# Side-chain choices in a minibinder for the molybdopterin synthase catalytic subunit

Target, the molybdopterin synthase catalytic subunit: MIQLTYQQLDPEKTTALVRKDSNGAVVTFLGTTRDSFEGRQVITLEYEAFEEMAVKKLEEIREELKAEFQIEDIAIAHRIGAVPIGEISLVVAVASPHRVAAFQACHKAVDRLKETVPIWKKEIYQDGSRWVACEDHEFEPHHGTALPTQGS

Starting binder, 90 residues: GMTFDELKKKLFSLEAKVAKVKKPEDARILLKEAEELLEIAKKMLNNEESFKSVKEELSSLNEKEVRIYLKDAIWVIEFLIEKLEKVINQ

A model of the two together, with the target as the first chain:
């Protein structure tokens, strides 16, 4: 299942879509909105998507990873529009007979999604907004530059 | 010159028109618009002065992140061109 929606995501429902008795592992990743970035209070994230192309790219990722890791199913749900603090913007659920393949496929699904799928986001602050990258650099210092004024 | 925000707004507007297009003649008009936006997006990515301007506009992003957004824009436009060509060549 690939879903883009303005509605609140339900991780339990998304996870249930991939569960089968033949699977020994299910991995679910939740992308959530944090309340701060570089000391600034994030109010909400705003997601905009080129929906037809985004769905096509997500389906391609799903099929590629199923073949690459020999996994049975992947479900991906992404919320678009305004996503308040602490709410879920992304659910990736992967089912496999074996846990290593499930973890690997889930990790790579999130990475490929952030790199290739045209779902763009802005952080909305009390004093403005700014464009943000996909969160694929959690292992690097991504707090190198503070904005002097409101964002564009 | 066109800003990235203006490019974004034009891309979403173009996408909406492409989704509804039925007639080859209307698709040819949209194809010309798509080709013009493609040239602008490629210039933003590949021309140093244009890229510097985009980086200044998107100052919260590092260079890699700016390139990802510009590559996304190019891919969206190329996808729209492909759809328009199918309408034209039916």
């Amino acid at each position: 299942m690939i879903q883009l929606t303005y509605q609140q995501l339900d991780p339990e429902k998304t996870t249930a879509l991939v569960r089968k008795d033949s699977n020994g592992a299910v991995v679910t990743f939740l992308g959530t909105t944090r309340d701060s970035f570089e000391g600034r209070q994030v109010i909400t994230l705003e997601y905009e998507a080129f929906e037809e192309m985004a769905v096509k790219k997500l389906e391609e990722i799903r099929e590629e990873l199923k073949a690459e890791f020999q996994i049975e199913d992947i479900a991906i749900a992404h919320r678009i529009g305004a996503v308040p603090i602490g709410e879920i913007s992304l659910v990736v659920a992967v089912a496999s007979p074996h846990r290593v393949a499930a973890f690997q496929a889930c990790h790579k699904a999130v990475d490929r999604l952030k790199e290739t799928v045209p779902i763009w986001k802005k952080e909305i602050y009390q004093d403005g907004s700014r464009w943000v990258a996909c969160e694929d650099h959690e292992f690097e210092p991504h707090h190198g530059t503070a904005l002097p004024t409101q964002g564009s | 010159g066109m800003t990235f925000d203006e490019l974004k707004k034009k891309l979403f507007s173009l996408e909406a028109k492409v989704a509804k297009v039925k007639k080859p003649e209307d698709a040819r008009i949209l194809l010309k618009e798509a080709e013009e936006l493609l040239e602008i997006a490629k210039k933003m990515l590949n021309n140093e002065e244009s890229f510097k301007s985009v980086k200044e506009e998107l100052s919260s992003l590092n260079e890699k992140e700016v390139r990802i957004y510009l590559k996304d824009a190019i891919w969206v436009i190329e996808f729209l061109i492909e759809k328009l060509e199918k309408v034209i060549n039916q």

The target site combines strands bearing E48, W120 and W131, helices bearing E52, M53 and T116, and loops bearing F50, P118, V132 and A133. The binder meets this mix of aromatic, aliphatic and polar groups with helix 1, helix 4 and a loop.

All structures here are computed, and each mutation's effect is inferred from a model of the complex rather than measured. Each trial alters the incumbent, meaning the best design so far, and is compared with it. Mutations are always in the binder, and target residues are identified as such.

## Trial 1

Loop residue L61 touches target W131, V132 and A133. Y69, in helix 4, lies against target W120 and W131 and hydrogen-bonds to the backbone of target K121 and V132. What do L61F and Y69F do together?

Prediction: The pair is predicted to impair binding and is dropped. No reliable pose emerges. Losing the tyrosine hydroxyl could cost backbone hydrogen bonds, but the extra bulk at 61 may also matter.

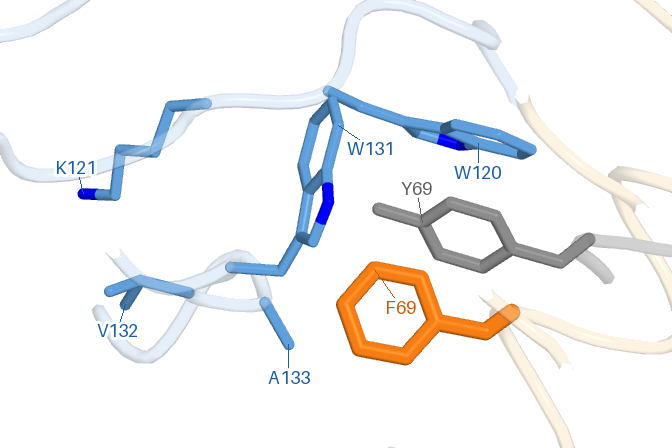
Y69F near target W120, K121, W131 and V132, with the old side chain gray, the new one orange and target residues blue. Each close-up shows one of several predicted models, with close polar atoms joined by dashes; the text goes by what most predictions agree on, which may be fewer bonds.

## Trial 2

S59, in the same loop, makes no lasting contact with the target. How does S59E fare?

Prediction: Binding is predicted to stay about the same, so the incumbent remains. Glutamate finds no steady partner either, which probably explains the indifference.

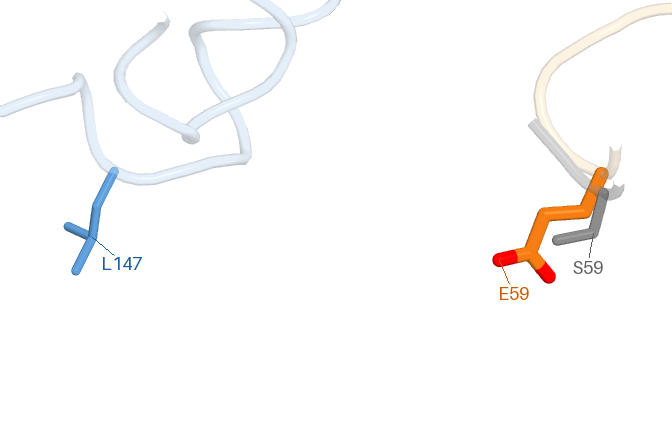
S59E, shown with target L147.

## Trial 3

E15, in helix 1, rests against target F50 and hydrogen-bonds to the backbone of target E51. What follows from E15M?

Prediction: This mutation is predicted to impair binding severely, and the binder cannot be placed with confidence. Methionine cannot reproduce the carboxylate's hydrogen bond, which may help position helix 1.

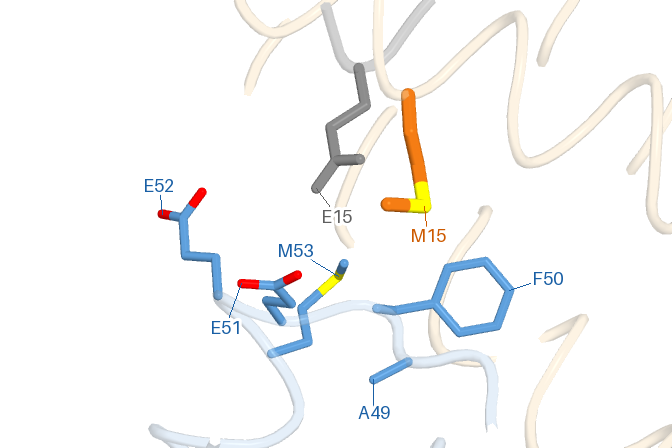
E15M beside target F50, E51 and their neighbours.

## Trial 4

F4, in helix 1, touches target W120 and W131. What is the effect of F4Y?

Prediction: The added hydroxyl is predicted to impair binding. The pose is too uncertain to read, though a polar group might be costly to bury beside two tryptophans.

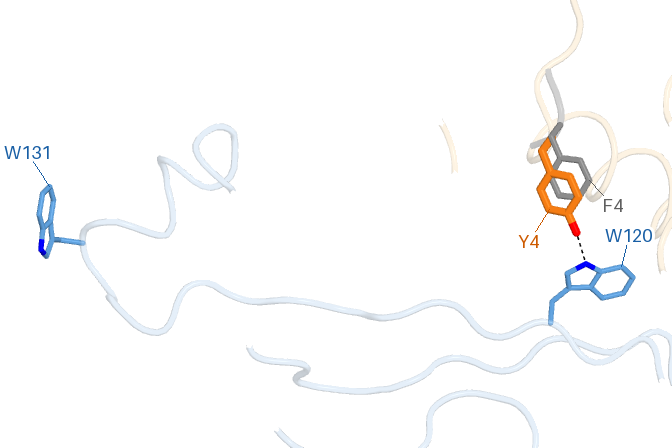
F4Y with target W120 and W131.

## Trial 5

F12, in helix 1, covers target E48, A49 and F50, while V76, in helix 4, meets target F50, M53 and P118. What happens with F12R and V76P?

Prediction: Together they are predicted to impair binding. R12 reaches only target F50, whereas P76 keeps valine's partners. Elsewhere, binder F4 leaves target W131, and binder D72 loses its hydrogen bond to target W120. Reduced aromatic packing is a plausible cause, but neither mutation is tested alone here.

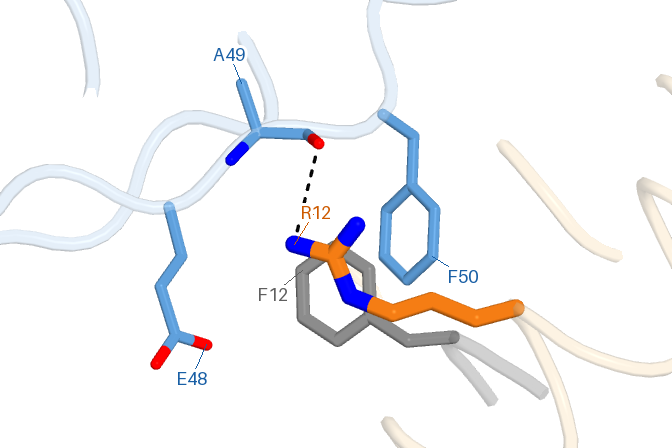
F12R with target E48, A49 and F50.

## Trial 6

K8, in helix 1, forms a salt bridge with target E48, lies along target W120 and W131, and sits near the like charge of target K122. What does K8L do?

Prediction: Little change in binding is predicted, and lysine stays. Leucine keeps both tryptophan contacts. Binder D5, I68 and Y69 gain interactions, while D72 loses its hydrogen bond. These gains and the relief of repulsion may roughly offset the lost salt bridge.

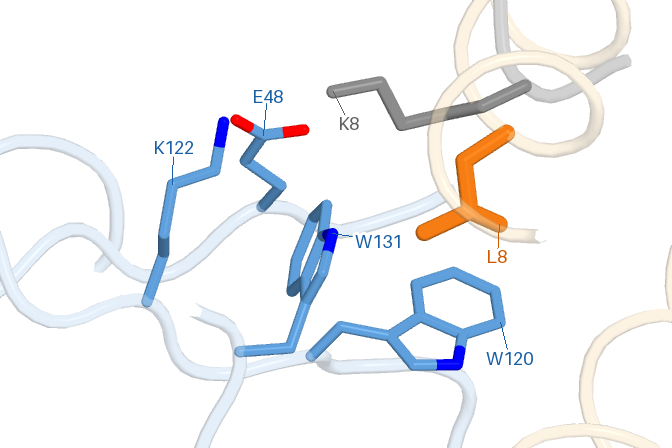
K8L among target E48, W120, K122 and W131.

## Trial 7

K8 still contacts target E48, W120 and W131, and V76 sits against target F50, M53 and P118. How do K8N and V76L fare together?

Prediction: The combination is predicted to impair binding greatly, leaving no dependable pose. Asparagine may be too short and polar for the tryptophans, or leucine too large for its space; the two effects cannot be separated.

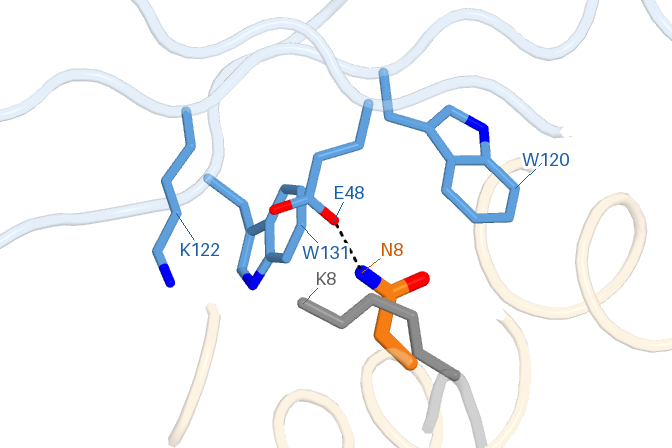
K8N with target E48, W120, K122 and W131.

## Trial 8

Loop residue S60 touches target R130 and hydrogen-bonds to the backbone of target W131. D72, in helix 4, contacts target P118 and W120, hydrogen-bonding to the latter. What comes of S60A with D72L?

Prediction: The pair is predicted to improve binding and becomes the incumbent. A60 touches target F37 and E123, L72 spans target T116, V117, P118 and W120, and binder I68 reaches target E115. Leucine probably suits this largely nonpolar patch better than a carboxylate that must shed water, although S60A may share the credit.

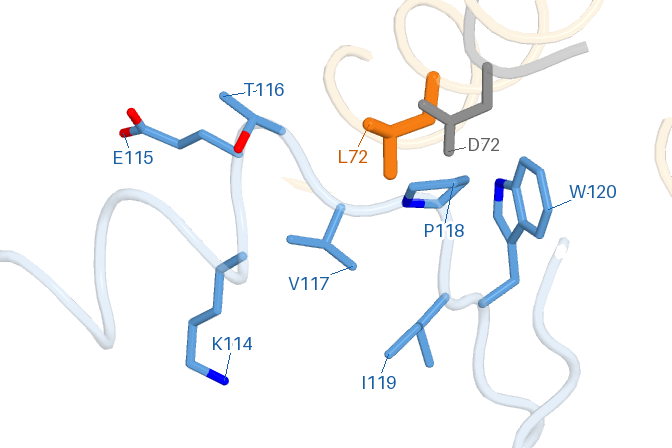
D72L beside the target segment from K114 to W120.

## Trial 9

In the new incumbent, K8 pairs with target E48 and leans on target W120. What is the effect of K8M?

Prediction: Methionine is predicted to improve binding greatly and is carried forward. It contacts target W120 and W131, although the salt bridges from position 8 to target E48 and from binder D5 to target K122 disappear. A flexible, uncharged chain may fit well against the two rings. Leucine made no difference in the earlier background, so shape or context probably matters as well as hydrophobicity.

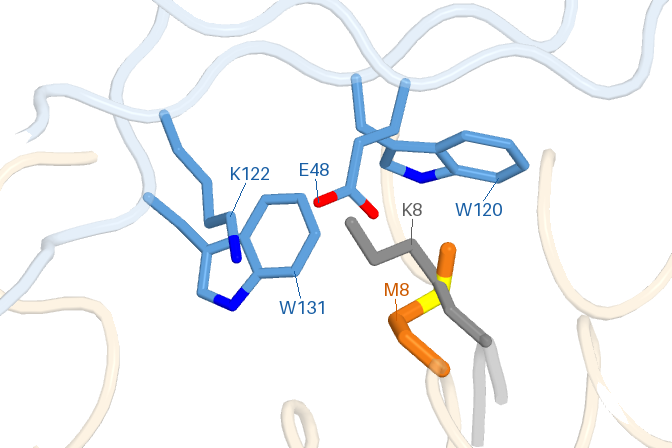
K8M among target E48, W120, K122 and W131.

## Trial 10

M8 now lies against target W120 and W131. How does M8W compare?

Prediction: Tryptophan is predicted to impair binding, so methionine stays. W8 keeps both partners and adds target E48, which binder F12 no longer touches. The large, rigid ring may crowd its neighbour on the helix.

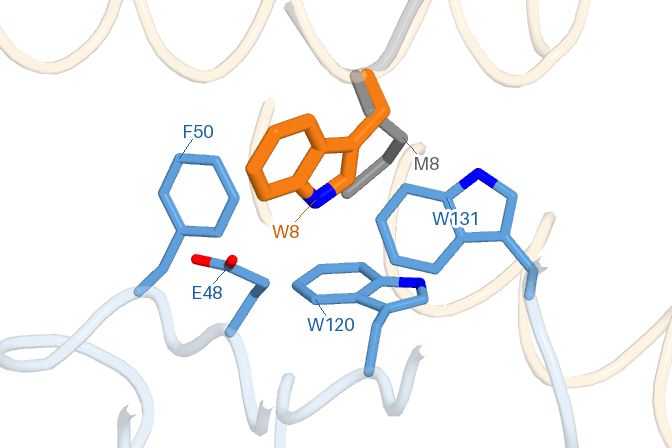
M8W with target E48, F50, W120 and W131.

## Trial 11

L61 rests on target V132 and A133. What does L61R do?

Prediction: Binding is predicted to be essentially unchanged, and leucine is retained. Arginine only grazes target E135. Binder A60 and Y69 lose some packing, but F4 and D5 gain some, and S59 hydrogen-bonds to target R130. These adjustments may cancel out.

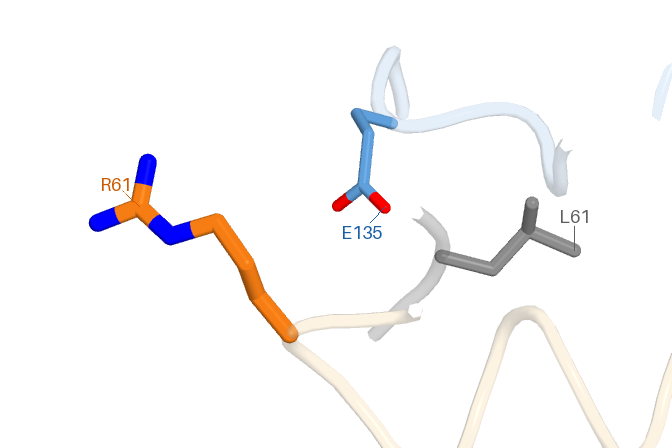
L61R near target E135, with the old binder laid onto the new pose.

## Trial 12

L72 spans target T116, V117, P118 and W120. What follows from L72M?

Prediction: The swap is predicted to impair binding. Methionine touches the same residues, so the contacts do not explain the result. Leucine's branched shape may simply fit more snugly.

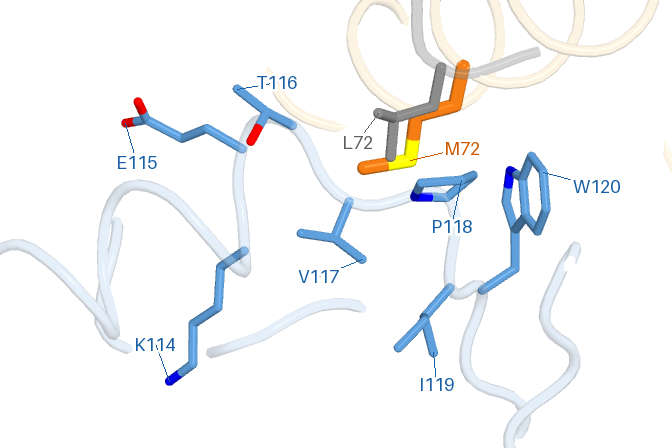
L72M beside target residues K114 to W120.

## Trial 13

F4 now touches target W131, and F79, in helix 4, lies against target E52 and M53. What happens with F4D and F79Y?

Prediction: These mutations are predicted to impair binding sharply. D4 hardly reaches target W131, while Y79 keeps target M53 and hydrogen-bonds to target E52. Packing also rearranges at binder L58, A60 and L61. Trading an aromatic ring for a charge beside tryptophan is a likely cost, though F79Y could contribute.

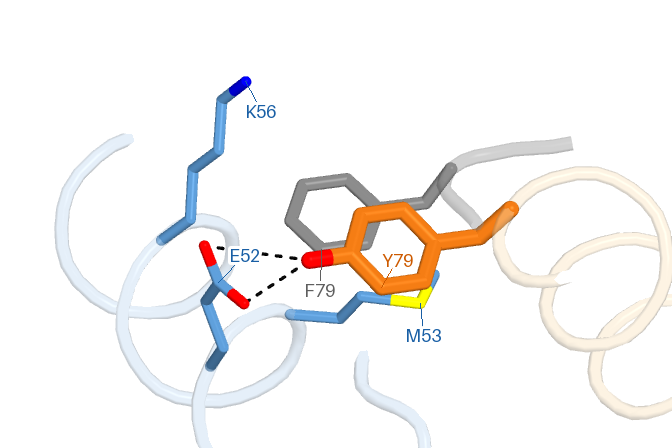
F79Y with target E52, M53 and K56.

## Trial 14

In helix 1, L11 touches target F50, and F12 contacts target E48, F50 and W120. How do L11Y and F12V fare?

Prediction: Binding is predicted to be greatly impaired. Y11 still meets target F50, but V12 retains only target E48. The binder shifts, and its W75 and V76 lose target T116 and M53, respectively. A gap at 12, extra bulk at 11, or both could unsettle the fit.

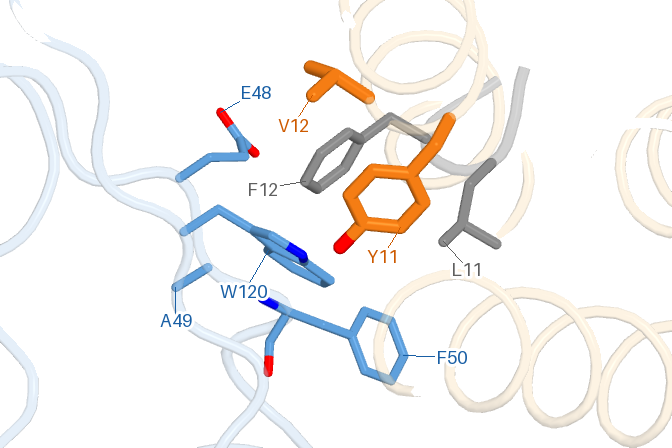
L11Y and F12V with target E48, A49, F50 and W120.

## Trial 15

D5, in helix 1, hydrogen-bonds to target W131. What is the effect of D5W?

Prediction: This change is predicted to impair binding severely. W5 lies against target W131, but the hydrogen bond is gone. The position seems to suit a small polar partner better than a bulky ring.

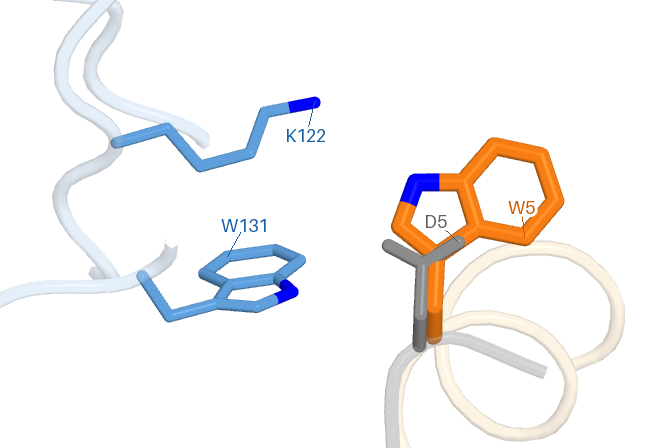
D5W near target K122 and W131.

## Trial 16

In helix 4, I68 touches target E115, and L72 covers target T116, V117, P118 and W120. What do I68V and L72M do together?

Prediction: They are predicted to impair binding, though unchanged contacts offer no explanation. L72M was unfavorable alone and may account for the loss; shortening residue 68 does not rescue it.

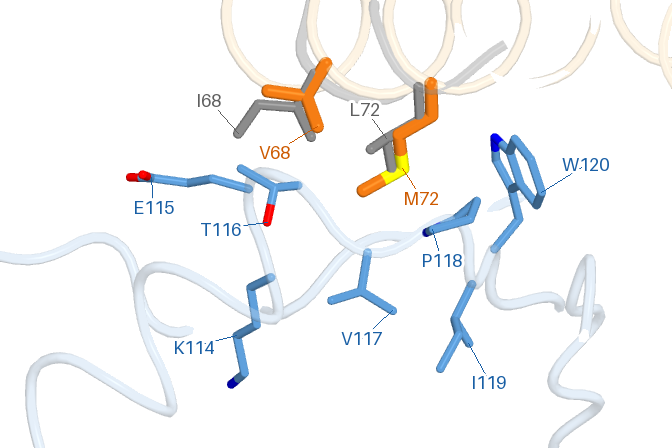
I68V and L72M along target residues K114 to W120.

## Trial 17

V76 sits against target F50, M53 and P118. What does V76P do on its own?

Prediction: Proline is predicted to improve binding and is kept. It retains the same partners, while binder F79 moves from target M53 to target F50, which binder L80 now also touches. Proline usually strains a helix, but here a local adjustment may bring the next turn against target F50. This points to F12R as the liability in trial 5, although the background has changed since then.

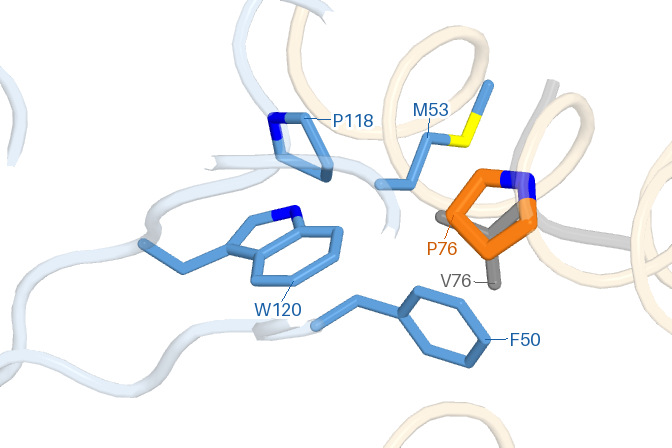
V76P with target F50, M53, P118 and W120.

## Trial 18

Loop residue L58 touches target W131, and E65, in helix 4, touches target A133. What comes of L58W with E65N?

Prediction: The pair is predicted to impair binding, so the incumbent stands. W58 contacts target W131 and A133 and makes a backbone hydrogen bond to target R130, while N65 only brushes target A133, C134 and E135. Binder A60 and L61 both lose target V132, and A60 also loses target R130. Disturbed loop packing may outweigh the gains, but either mutation could be responsible.

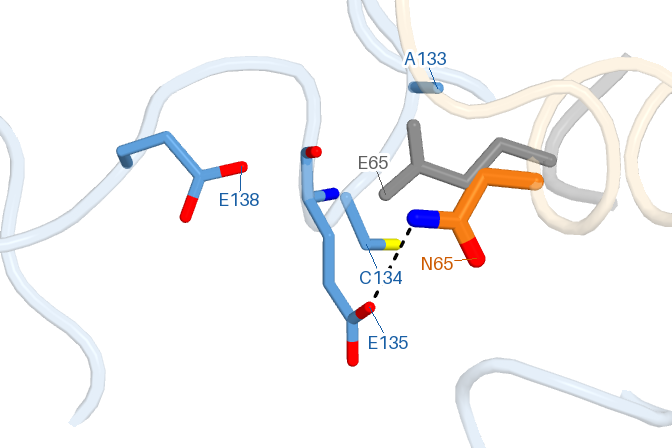
E65N near target A133, C134, E135 and E138.

## What this target wants

The best design carries K8M, S60A, D72L and V76P. It is predicted to bind far better than the start, and its interface is modelled with confidence.

Final binder: GMTFDELMKKLFSLEAKVAKVKKPEDARILLKEAEELLEIAKKMLNNEESFKSVKEELSALNEKEVRIYLKLAIWPIEFLIEKLEKVINQ

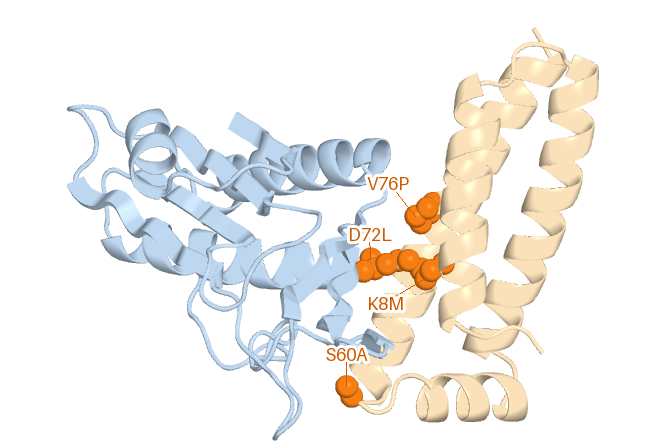
The final complex, with the target pale blue, the binder pale orange and side chains that differ from the start as orange spheres.

The predictions favor well-fitted nonpolar side chains over target F50, P118, W120 and W131. On binder helix 1, that means phenylalanine at 4 and methionine at 8, with L11 and F12 covering target F50. On helix 4, they favor leucine over methionine at 72 and, in this background, proline over valine at 76, with W75, F79 and L80 extending the modelled contact.

Certain polar groups also appear worth keeping. Aspartate at 5 and glutamate at 15 are strongly preferred to the nonpolar replacements tried, although E15 shows only its contact with target F50 in the final model. Binder Y69 hydrogen-bonds to the target backbone and binder K83 pairs with target E52, but neither is tested in isolation.

The binder loop tolerates a charge at 59 or 61 without predicted gain. The predictions argue against tryptophan at 5 or 8 and added polarity at 4 and, less certainly because the mutations come in pairs, against removing the ring at 12 or enlarging 58. They favor a side chain that fits its place over one that merely touches more of the target.